# Reading a nanobody interface on L-threonylcarbamoyladenylate synthase

L-threonylcarbamoyladenylate synthase makes a precursor for a widespread tRNA modification. The target here came from an unclassified member of the Diapherotrites, and the sequence may represent a single domain. The binding site spanned the N-terminal helix, a helix much later in the chain and the loops following each, forming a hydrophobic patch bordered by charged residues.

Target sequence: MNVGIKTAVFVLKKNGVIVYPTETSYGIGCKISDIKSIKRIREIKQDRKKPFVILVSSKEMAQKFAEINPEAEKLLEEFKGNLTLIVPKKTRGTELIPKEVSEKTIALRISSNEIANSIVETIGEPIISTSANLSGKKPIYSFKEAVKILGKKVDFIFDAKTLAENEPSTIYDVQEKKIVRKGKTTLKEIETFRKSFIKKMAKK

Starting nanobody (VHH), 113 residues: QVQLQESGGGLVQPGGSLRLSCAASGTSISEWFKGWYRQAPGKERELVASILPSGRILYAESVEGRFTISRDNVKNTLYLQMNSLKPEDTAMYYCRDELHRSWGQGTQVTVSS

Predicted structure:
Amino acid sequence: MNVGIKTAVFVLKKNGVIVYPTETSYGIGCKISDIKSIKRIREIKQDRKKPFVILVSSKEMAQKFAEINPEAEKLLEEFKGNLTLIVPKKTRGTELIPKEVSEKTIALRISSNEIANSIVETIGEPIISTSANLSGKKPIYSFKEAVKILGKKVDFIFDAKTLAENEPSTIYDVQEKKIVRKGKTTLKEIETFRKSFIKKMAKK
Amino acid sequence: QVQLQESGGGLVQPGGSLRLSCAASGTSISEWFKGWYRQAPGKERELVASILPSGRILYAESVEGRFTISRDNVKNTLYLQMNSLKPEDTAMYYCRDELHRSWGQGTQVTVSS
């Protein structure tokens, strides 16, 4: 395992806040179980109300923490990295998402970034994902810029050098069947996939 | 160019103590994530202790309560005080500067009866 991934995991296990690479830009995160760090991230971002996305490492992790039907499960896998789904929170069990993240629904995606995915998988619970930029500023794509802006505000920054500049993920509400945030994945692509999936399941 | 030089290792009996030093040049001990790592024979390197730029100190669970990390900004030196040493602490100990991706050469700690 990469030393940087081990260090990020170590910091997260000690209830720290990290900056890490994603498929779009550098993100800020902490464990969803780490309430103090969730509040700390909101303070760093100066954004008390913007909903957080959580990263999950797999469909199996998504199913542990949220109400995911088979169609939504396949959407997450098919469009991972490019599609964030809003789904109902799980209301019972031991893997519950705290109210400090969201009340009734949660926005989640499977990261296509191998470093982010490895960190989440090793931690064994979702992590908060929000862009590393301060509110109202452009996204951070370079390690050196992340250090300059956030180096004294967070506990660790993963050095992934300079990231490619990519569009944010599309946010799609599964229950309301509408796009909440436009990104690379279009509504047409989502609906086309859903129709194909339904047809394939009917033939089984 | 960043240079990190570890010293203070040696052979000690179980229950003994050692103080490791990491002298830095070309980088400031106080400005970015710097920590102590160790590598036992046949194992991967692991983080042992760190001082973050915020001043927060983190320890691996296996050493918490026995090891103390500190720094001297005037000497630009990072320290690791290791007390109540166990055979499991036997390893090569390294300091690292995450900003410059720099390692020191390491200092050997051997805990043996």
């Amino acid at each position: 395992m990469n030393v940087g991934i081990k260090t990020a995991v170590f910091v997260l296990k000690k209830n720290g806040v990290i900056v890490y690479p994603t498929e779009t830009s550098y993100g800020i995160g902490c464990k969803i179980s780490d309430i103090k760090s969730i509040k700390r991230i909101r303070e760093i971002k100066q954004d008390r109300k913007k909903p957080f996305v959580i990263l999950v490492s797999s469909k199996e992790m998504a199913q542990k923490f949220a109400e995911i039907n088979p169609e939504a499960e396949k959407l997450l896998e098919e469009f991972k990295g490019n599609l964030t789904l809003i789904v109902p929170k799980k209301t019972r069990g031991t893997e519950l998402i705290p109210k400090e993240v969201s009340e009734k629904t949660i926005a989640l995606r499977i990261s296509s970034n191998e470093i982010a995915n490895s960190i989440v998988e090793t931690i064994g619970e979702p992590i908060i994902s929000t862009s590393a930029n301060l509110s109202g500023k452009k996204p951070i794509y370079s390690f050196k810029e992340a250090v300059k802006i956030l180096g004294k505000k967070v506990d660790f920054i993963f050095d992934a050098k300079t990231l490619a500049e990519n569009e944010p993920s599309t946010i799609y509400d599964v229950q309301e069947k509408k796009i909440v945030r436009k990104g690379k994945t279009t509504l047409k692509e989502i609906e086309t996939f859903r129709k194909s999936f339904i047809k394939k399941m009917a033939k089984k | 160019q960043v240079q990190l030089q570890e010293s203070g290792g040696g052979l000690v009996q179980p229950g003994g103590s050692l103080r490791l030093s990491c002298a830095a040049s070309g980088t400031s001990i106080s400005e970015w994530f710097k920590g102590w790592y160790r590598q036992a024979p046949g194992k991967e390197r692991e983080l042992v202790a760190s001082i973050l730029p915020s001043g927060r100190i983190l320890y691996a669970e296996s050493v918490e309560g026995r090891f103390t990390i500190s720094r001297d900004n005037v000497k630009n030196t990072l320290y690791l005080q290791m007390n109540s040493l166990k055979p499991e602490d036997t390893a090569m100990y390294y300091c690292r500067d995450e900003l410059h991706r720099s390692w020191g050469q390491g200092t050997q700690v051997t805990v043996s009866s």

Residues are numbered sequentially along each chain, rather than by an antibody scheme. All structures and outcomes here were computed, and none was measured at the bench.

In the starting model, the nanobody's CDR1 and CDR3 covered target F143, V147, F156 and I157. CDR2 reached target K14 and D155, while the framework lay along the N-terminal helix. A script chose the mutations, and each mutant was compared with the working design, the best sequence up to that point.

## The arginines of CDR2 and CDR3

R56A with R101H was predicted to be strongly deleterious. The nanobody's R56 had hydrogen-bonded to the backbone of target K14 and N15, and its R101 had formed a salt bridge with target D159. Each arginine also sat near a like charge, target R40 and K161 respectively, but any relief from repulsion apparently counted for little. The mutant had no reliable pose, and the damage could not be divided between the mutations.

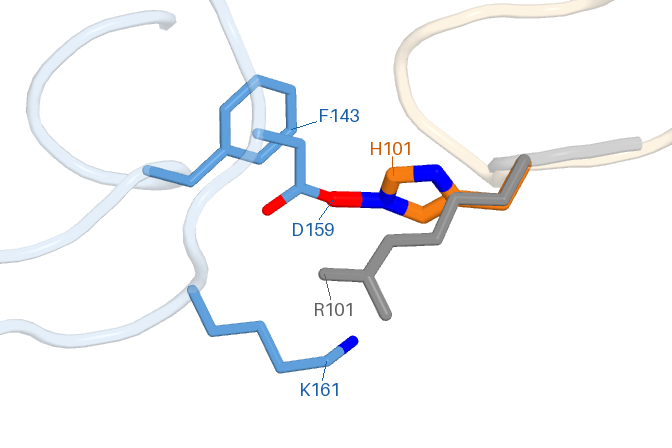
R101H beside target F143, D159 and K161, with the old side chain in gray, the new one in orange and target residues in blue. The close-ups each come from a single predicted structure, whose polar contacts are dashed; only those that persist from model to model count as bonds in the text.

The F33N and R101Q mutant was expected to be a weaker binder. The nanobody's F33 had rested against target T7 and F156, a surface better suited to a ring than a small amide, and glutamine could not reproduce the salt bridge to target D159. Either loss might have mattered, but the model was too uncertain to show new contacts.

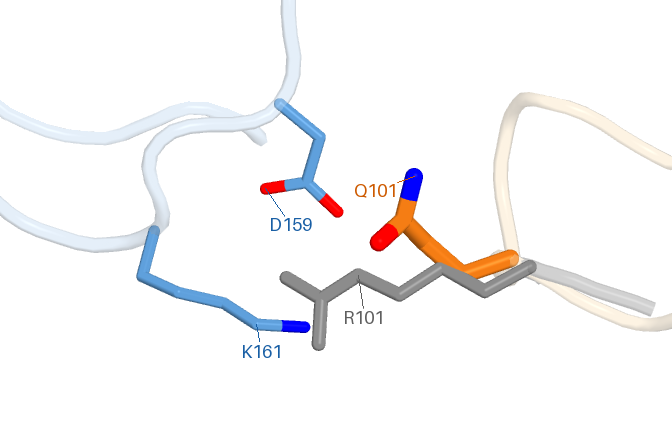
R101Q near target D159 and K161.

On its own, R56N was predicted to be highly deleterious. The binding pose again became uncertain, this time from a single change. Asparagine can donate hydrogen bonds, but it probably lacked the reach or charge that arginine brought to the loop around target K14 and N15. The starting sequence remained the working design.

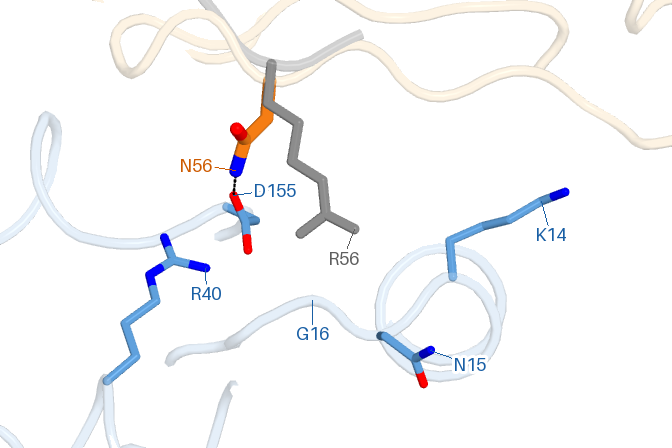
R56N among target K14, N15, G16, R40 and D155.

## CDR1 and the tip of CDR2

I29V was predicted to be neutral. Neither isoleucine nor valine made a consistent contact from this CDR1 position, so removing a methyl group probably changed little that the target could sense. It was not kept.

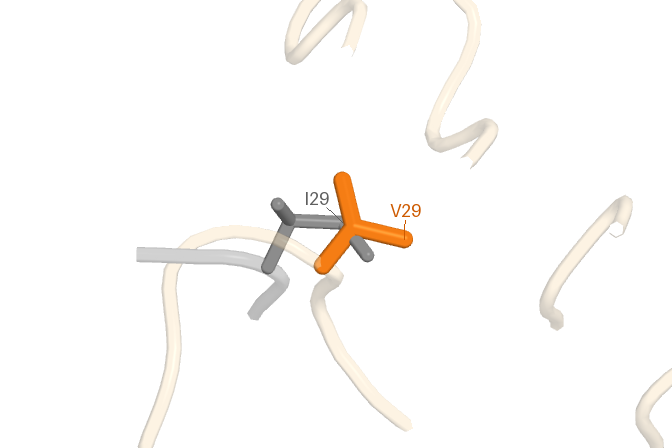
I29V, with no target residue close enough to be drawn.

For P53N, the prediction was also neutral. Proline had only grazed target G151 and K152, whereas asparagine settled against G151 and hydrogen-bonded to its backbone. Elsewhere, the nanobody's Y59 lost its backbone hydrogen bond to target K14, and its E98 left target F156. Gains and losses may have cancelled, and proline stayed.

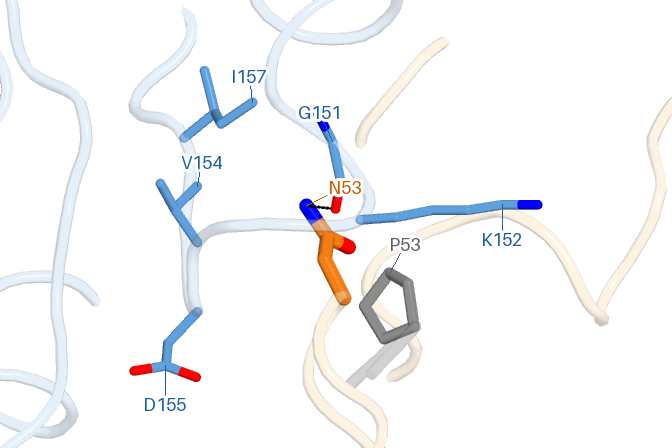
P53N beside target G151, K152, V154, D155 and I157.

The W32F mutant was expected to be a stronger binder. Tryptophan had touched target V147, G151 and I157. Phenylalanine kept V147 and I157 but traded G151 for F143, suggesting that the smaller, wholly nonpolar ring fitted this hydrophobic patch better. Although the nanobody's L58 lost contact with target V11, W32F entered the working design.

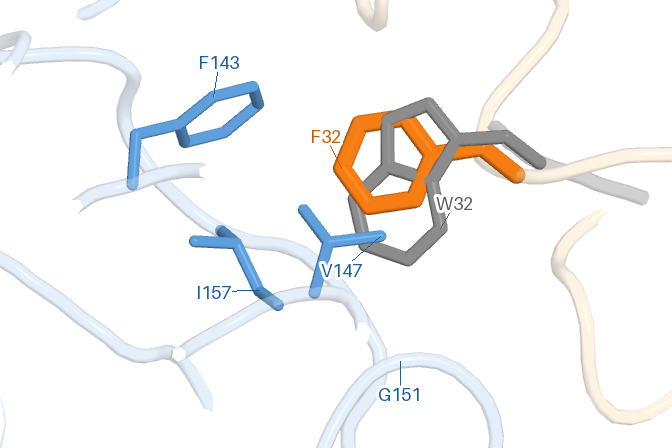
W32F against target F143, V147, G151 and I157.

## The flanks of CDR2 and the hydrophobic patch

Combining L52H with R56N was predicted to be strongly deleterious. The nanobody's L52 had leaned on target D155, and its R56 had bonded to the backbone of target K14. No dependable pose emerged. Since R56N alone had done similar harm earlier, this mutant said little about histidine at position 52.

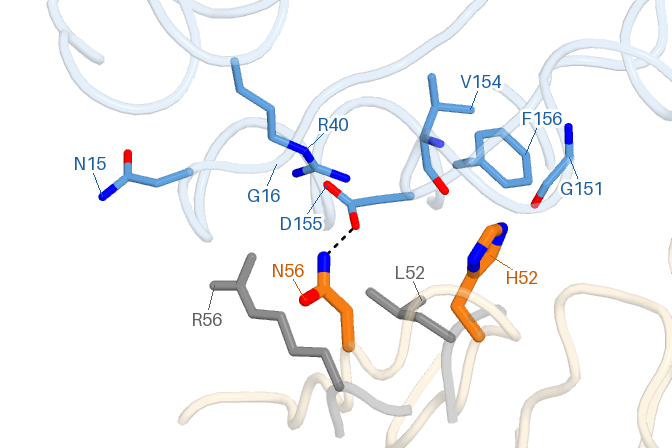
R56N and L52H near target N15, G16, R40, D155 and F156.

F33N together with L99R was expected to give a much weaker binder. The nanobody's F33 had covered target T7 and F156, and its L99 had met target V147. Putting an amide and a charge against this largely nonpolar surface plausibly carried a desolvation cost, though the modelled pose was too uncertain to confirm it or single out either mutation.

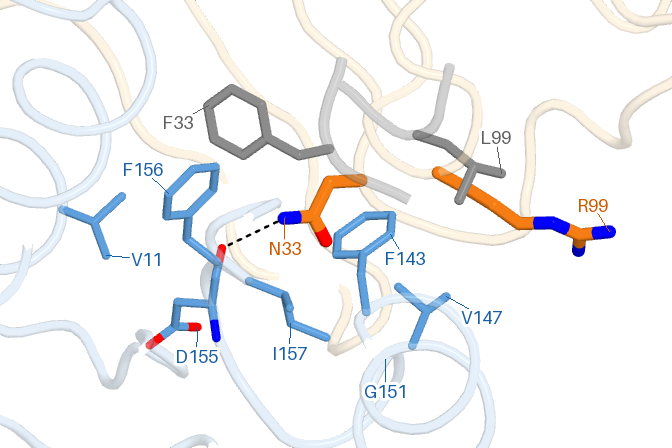
F33N and L99R near target V11, F143, V147, F156 and I157.

L58F was predicted to be deleterious. Like leucine, the ring lay against target F10 and K14, and it also reached D155. However, the nanobody's R56 lost its hydrogen bond to the K14 backbone. The larger side chain may have disturbed its neighbors in this version of CDR2, and leucine was retained.

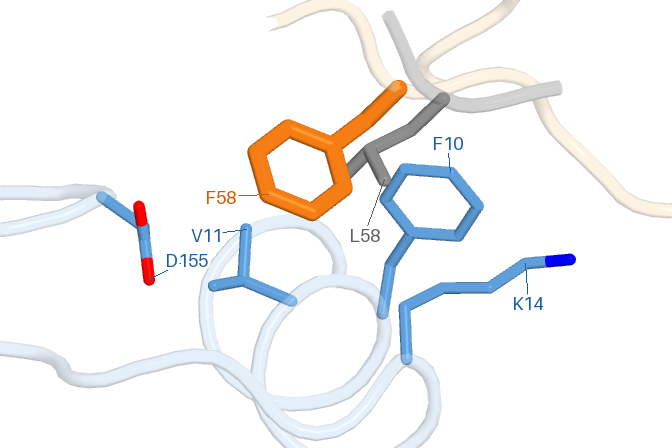
L58F beside target F10, V11, K14 and D155.

The pair P53A and Y59I came out neutral in the prediction. Alanine touched target K152 just as proline had. Isoleucine only brushed target F10 and K14, without the backbone hydrogen bond that the nanobody's Y59 had made to K14. Neither the proline ring nor that bond seemed essential, unless the changes offset each other. Neither mutation was carried forward.

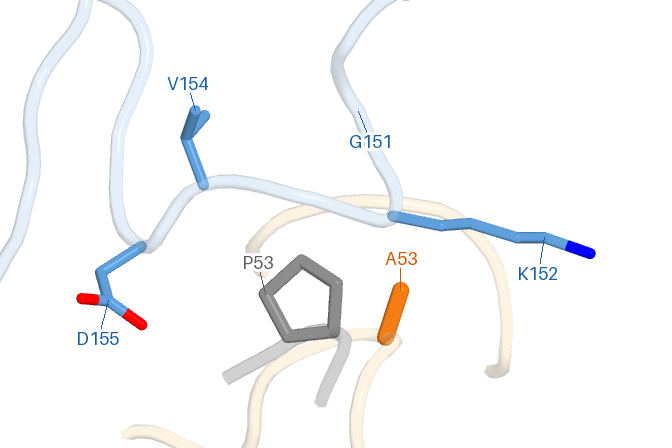
P53A near target G151, K152, V154 and D155.

With P53Y and R56H, the nanobody was expected to be a far weaker binder. Proline had contacted target K152 and arginine the backbone of target K14, but their replacements could not be placed with confidence. Tyrosine may have been too bulky, although every mutant lacking the nanobody's R56 had fared this badly, so that loss could have been enough.

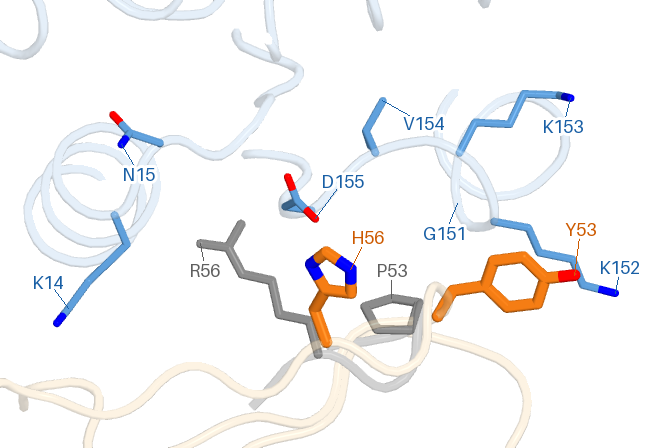
P53Y and R56H near target K14, N15, G151, K152 and D155.

F32N plus L99W was predicted to be highly deleterious. Where the nanobody's F32 had spanned target F143, V147 and I157, asparagine scarcely reached V147. Tryptophan at position 99 still touched V147, as leucine had. The uncovered hydrophobic patch was the likelier cause, though the bulk of tryptophan could have contributed. The working design still carried only W32F.

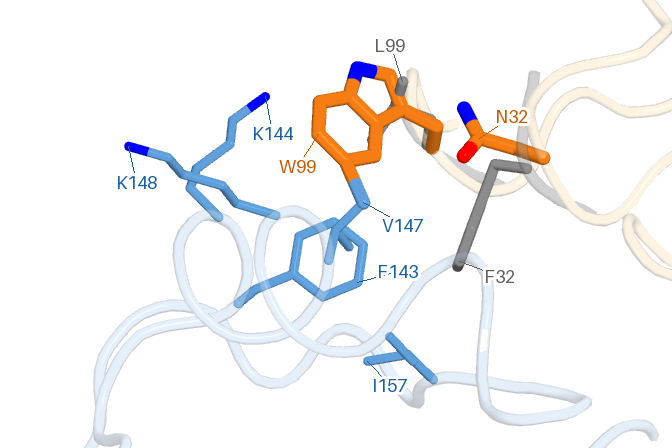
L99W and F32N beside target F143, K144, V147, K148 and I157.

## The CDR2 turn and target D155

P53G was predicted to be beneficial. Proline had rested on target K152, whereas glycine made a backbone-to-backbone hydrogen bond with target D155, and the nanobody's neighboring S54 gained a hydrogen bond to D155 too. Glycine has the backbone NH that proline lacks, but so do alanine and asparagine, so its flexibility or small size probably let the turn settle closer. The nanobody's Y59 lost its bond to target K14, and P53G joined the working design.

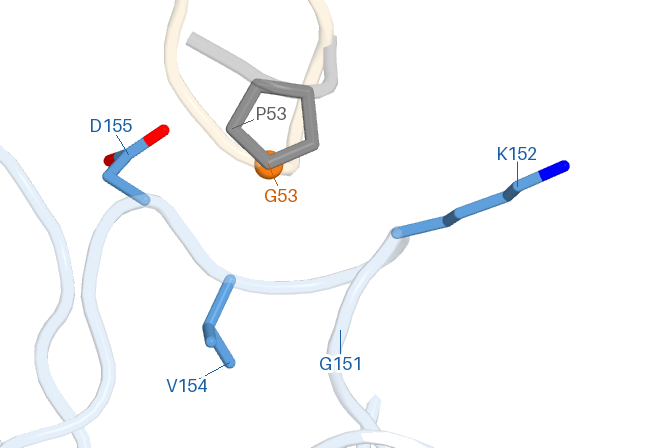
P53G beside target G151, K152, V154 and D155.

G53D made for a much weaker expected binder. Aspartate lay against target G151 and K152, and the backbone bond to target D155 disappeared. The nanobody's R56 gained a salt bridge to D155 but also came close to target R40. Restoring a side chain, especially an acidic one near D155, may have pushed the turn out of position, so glycine stayed.

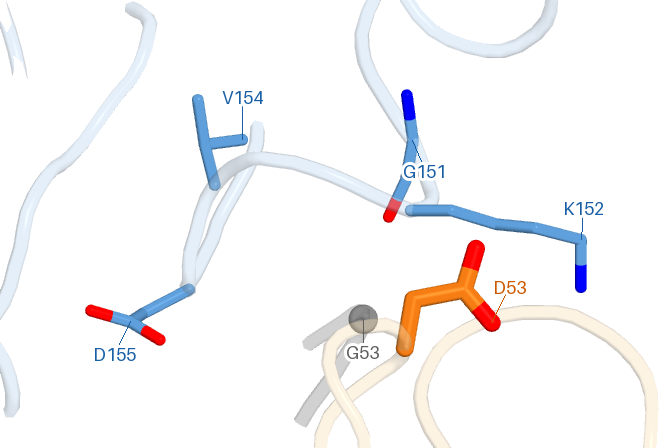
G53D beside target G151, K152, V154 and D155.

S54K was likewise predicted to be strongly deleterious. Serine had hydrogen-bonded to target D155 and, backbone to backbone, to target V154. Lysine lost both interactions, lying along target K153 and near R40, where its positive charge was probably unwelcome. Farther away, the nanobody's F32 lost contact with target F143.

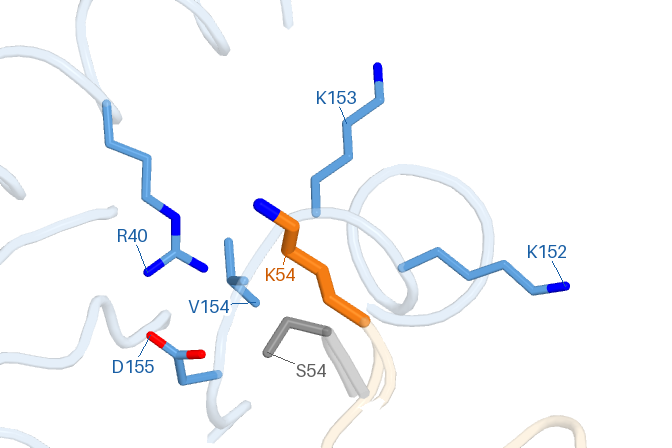
S54K among target R40, K152, K153, V154 and D155.

The S54T and R101K mutant was expected to be a stronger binder. Threonine kept a hydrogen bond to target D155 and nestled against K153, V154 and D155, though the backbone bond to V154 was gone. Lysine preserved the salt bridge to target D159, added a hydrogen bond to its backbone and no longer sat near target K161. The nanobody's Y59 also regained its bond to target K14. Both mutations retained useful chemistry in a new shape, and both were kept, with their separate contributions unknown.

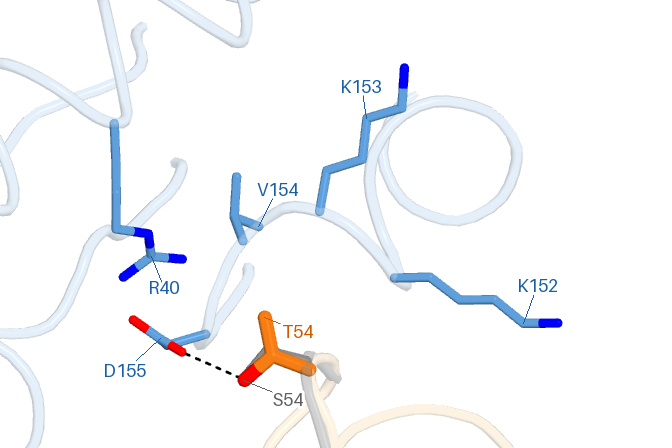
S54T among target R40, K152, K153, V154 and D155.

## Side chains facing the target helices

F33Y with L99V was predicted to be highly deleterious. Tyrosine kept target F156 and reached I157, hydrogen-bonding to its backbone, but gave up T7. Valine held target F143 while losing V147, and the nanobody's Y59 again lost its bond to target K14. The new hydrogen bond apparently could not make up for the lost contacts, and the pair was dropped.

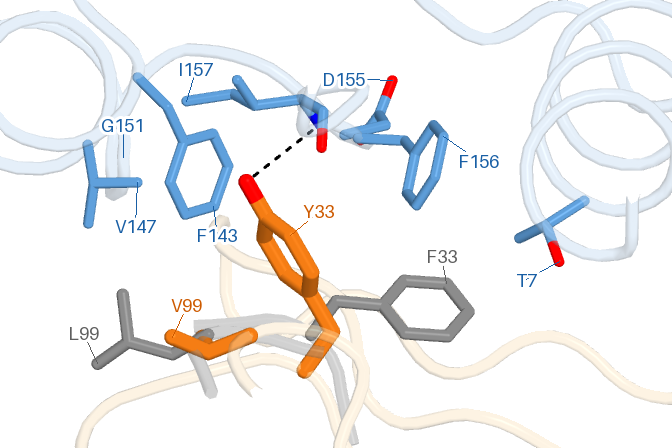
F33Y and L99V near target T7, F143, V147, F156 and I157.

Pairing L52A with L58F was predicted to be beneficial. Alanine still touched target D155. Phenylalanine kept target F10 and K14, gave up V11 and added G16 and D155. On the nanobody, F33 picked up target V11, R56 formed a salt bridge with D155, and R96 took the place of Y37 against target V3. The nanobody's G53 lost its backbone bond to D155, and T54 no longer packed on that residue but kept its hydrogen bond.

L58F alone had been predicted to be deleterious, so trimming position 52 may have made room for the ring. That remained an inference, because L52A was never tried alone and the working design had changed in between. Both mutations were kept.

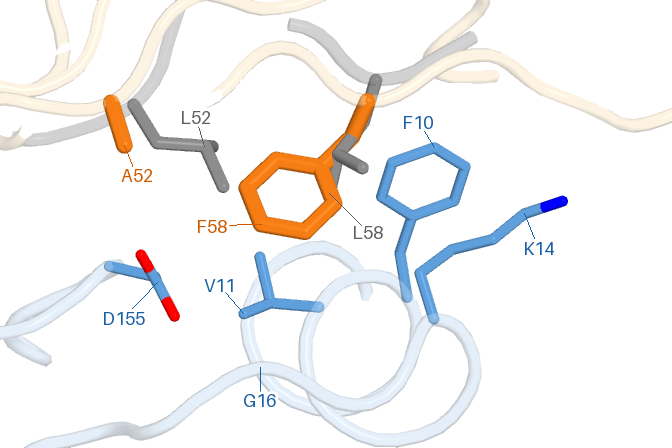
L58F and L52A beside target F10, V11, K14, G16 and D155.

## What this target wants from a binder

The best design overall carried W32F, L52A, P53G, S54T, L58F and R101K. It was expected to be a much stronger binder than the starting nanobody, and its interface was modelled with confidence.

Final sequence: QVQLQESGGGLVQPGGSLRLSCAASGTSISEFFKGWYRQAPGKERELVASIAGTGRIFYAESVEGRFTISRDNVKNTLYLQMNSLKPEDTAMYYCRDELHKSWGQGTQVTVSS

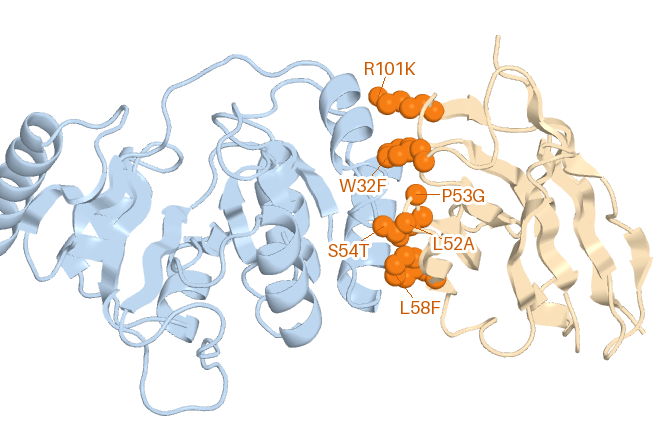
The final complex, with the target in pale blue, the nanobody in pale orange and the side chains that differ from the start as orange spheres.

The predictions favored well-fitted nonpolar side chains over the hydrophobic patch: the nanobody's F32 on target F143, V147 and I157, its F33 on target T7, V11 and F156, and its L99 on target F143 and V147. Phenylalanine beat tryptophan at position 32. Mutants that made these positions polar or resized L99 fared poorly, though all were double mutants.

Around target D155, they favored a compact CDR2, with glycine at 53, a small hydroxyl side chain at 54, arginine at 56, and alanine at 52 alongside phenylalanine at 58. At the rim, the best design kept a positive charge at 101 for target D159, while its unmutated E44 and E64 paired with target K6 and K14.

The clearest things to avoid, by these predictions, were replacing the nanobody's R56, placing aspartate at 53 and bringing lysine at 54 near target R40. An added hydrogen bond or salt bridge was no guarantee of improvement when established contacts were lost along the way.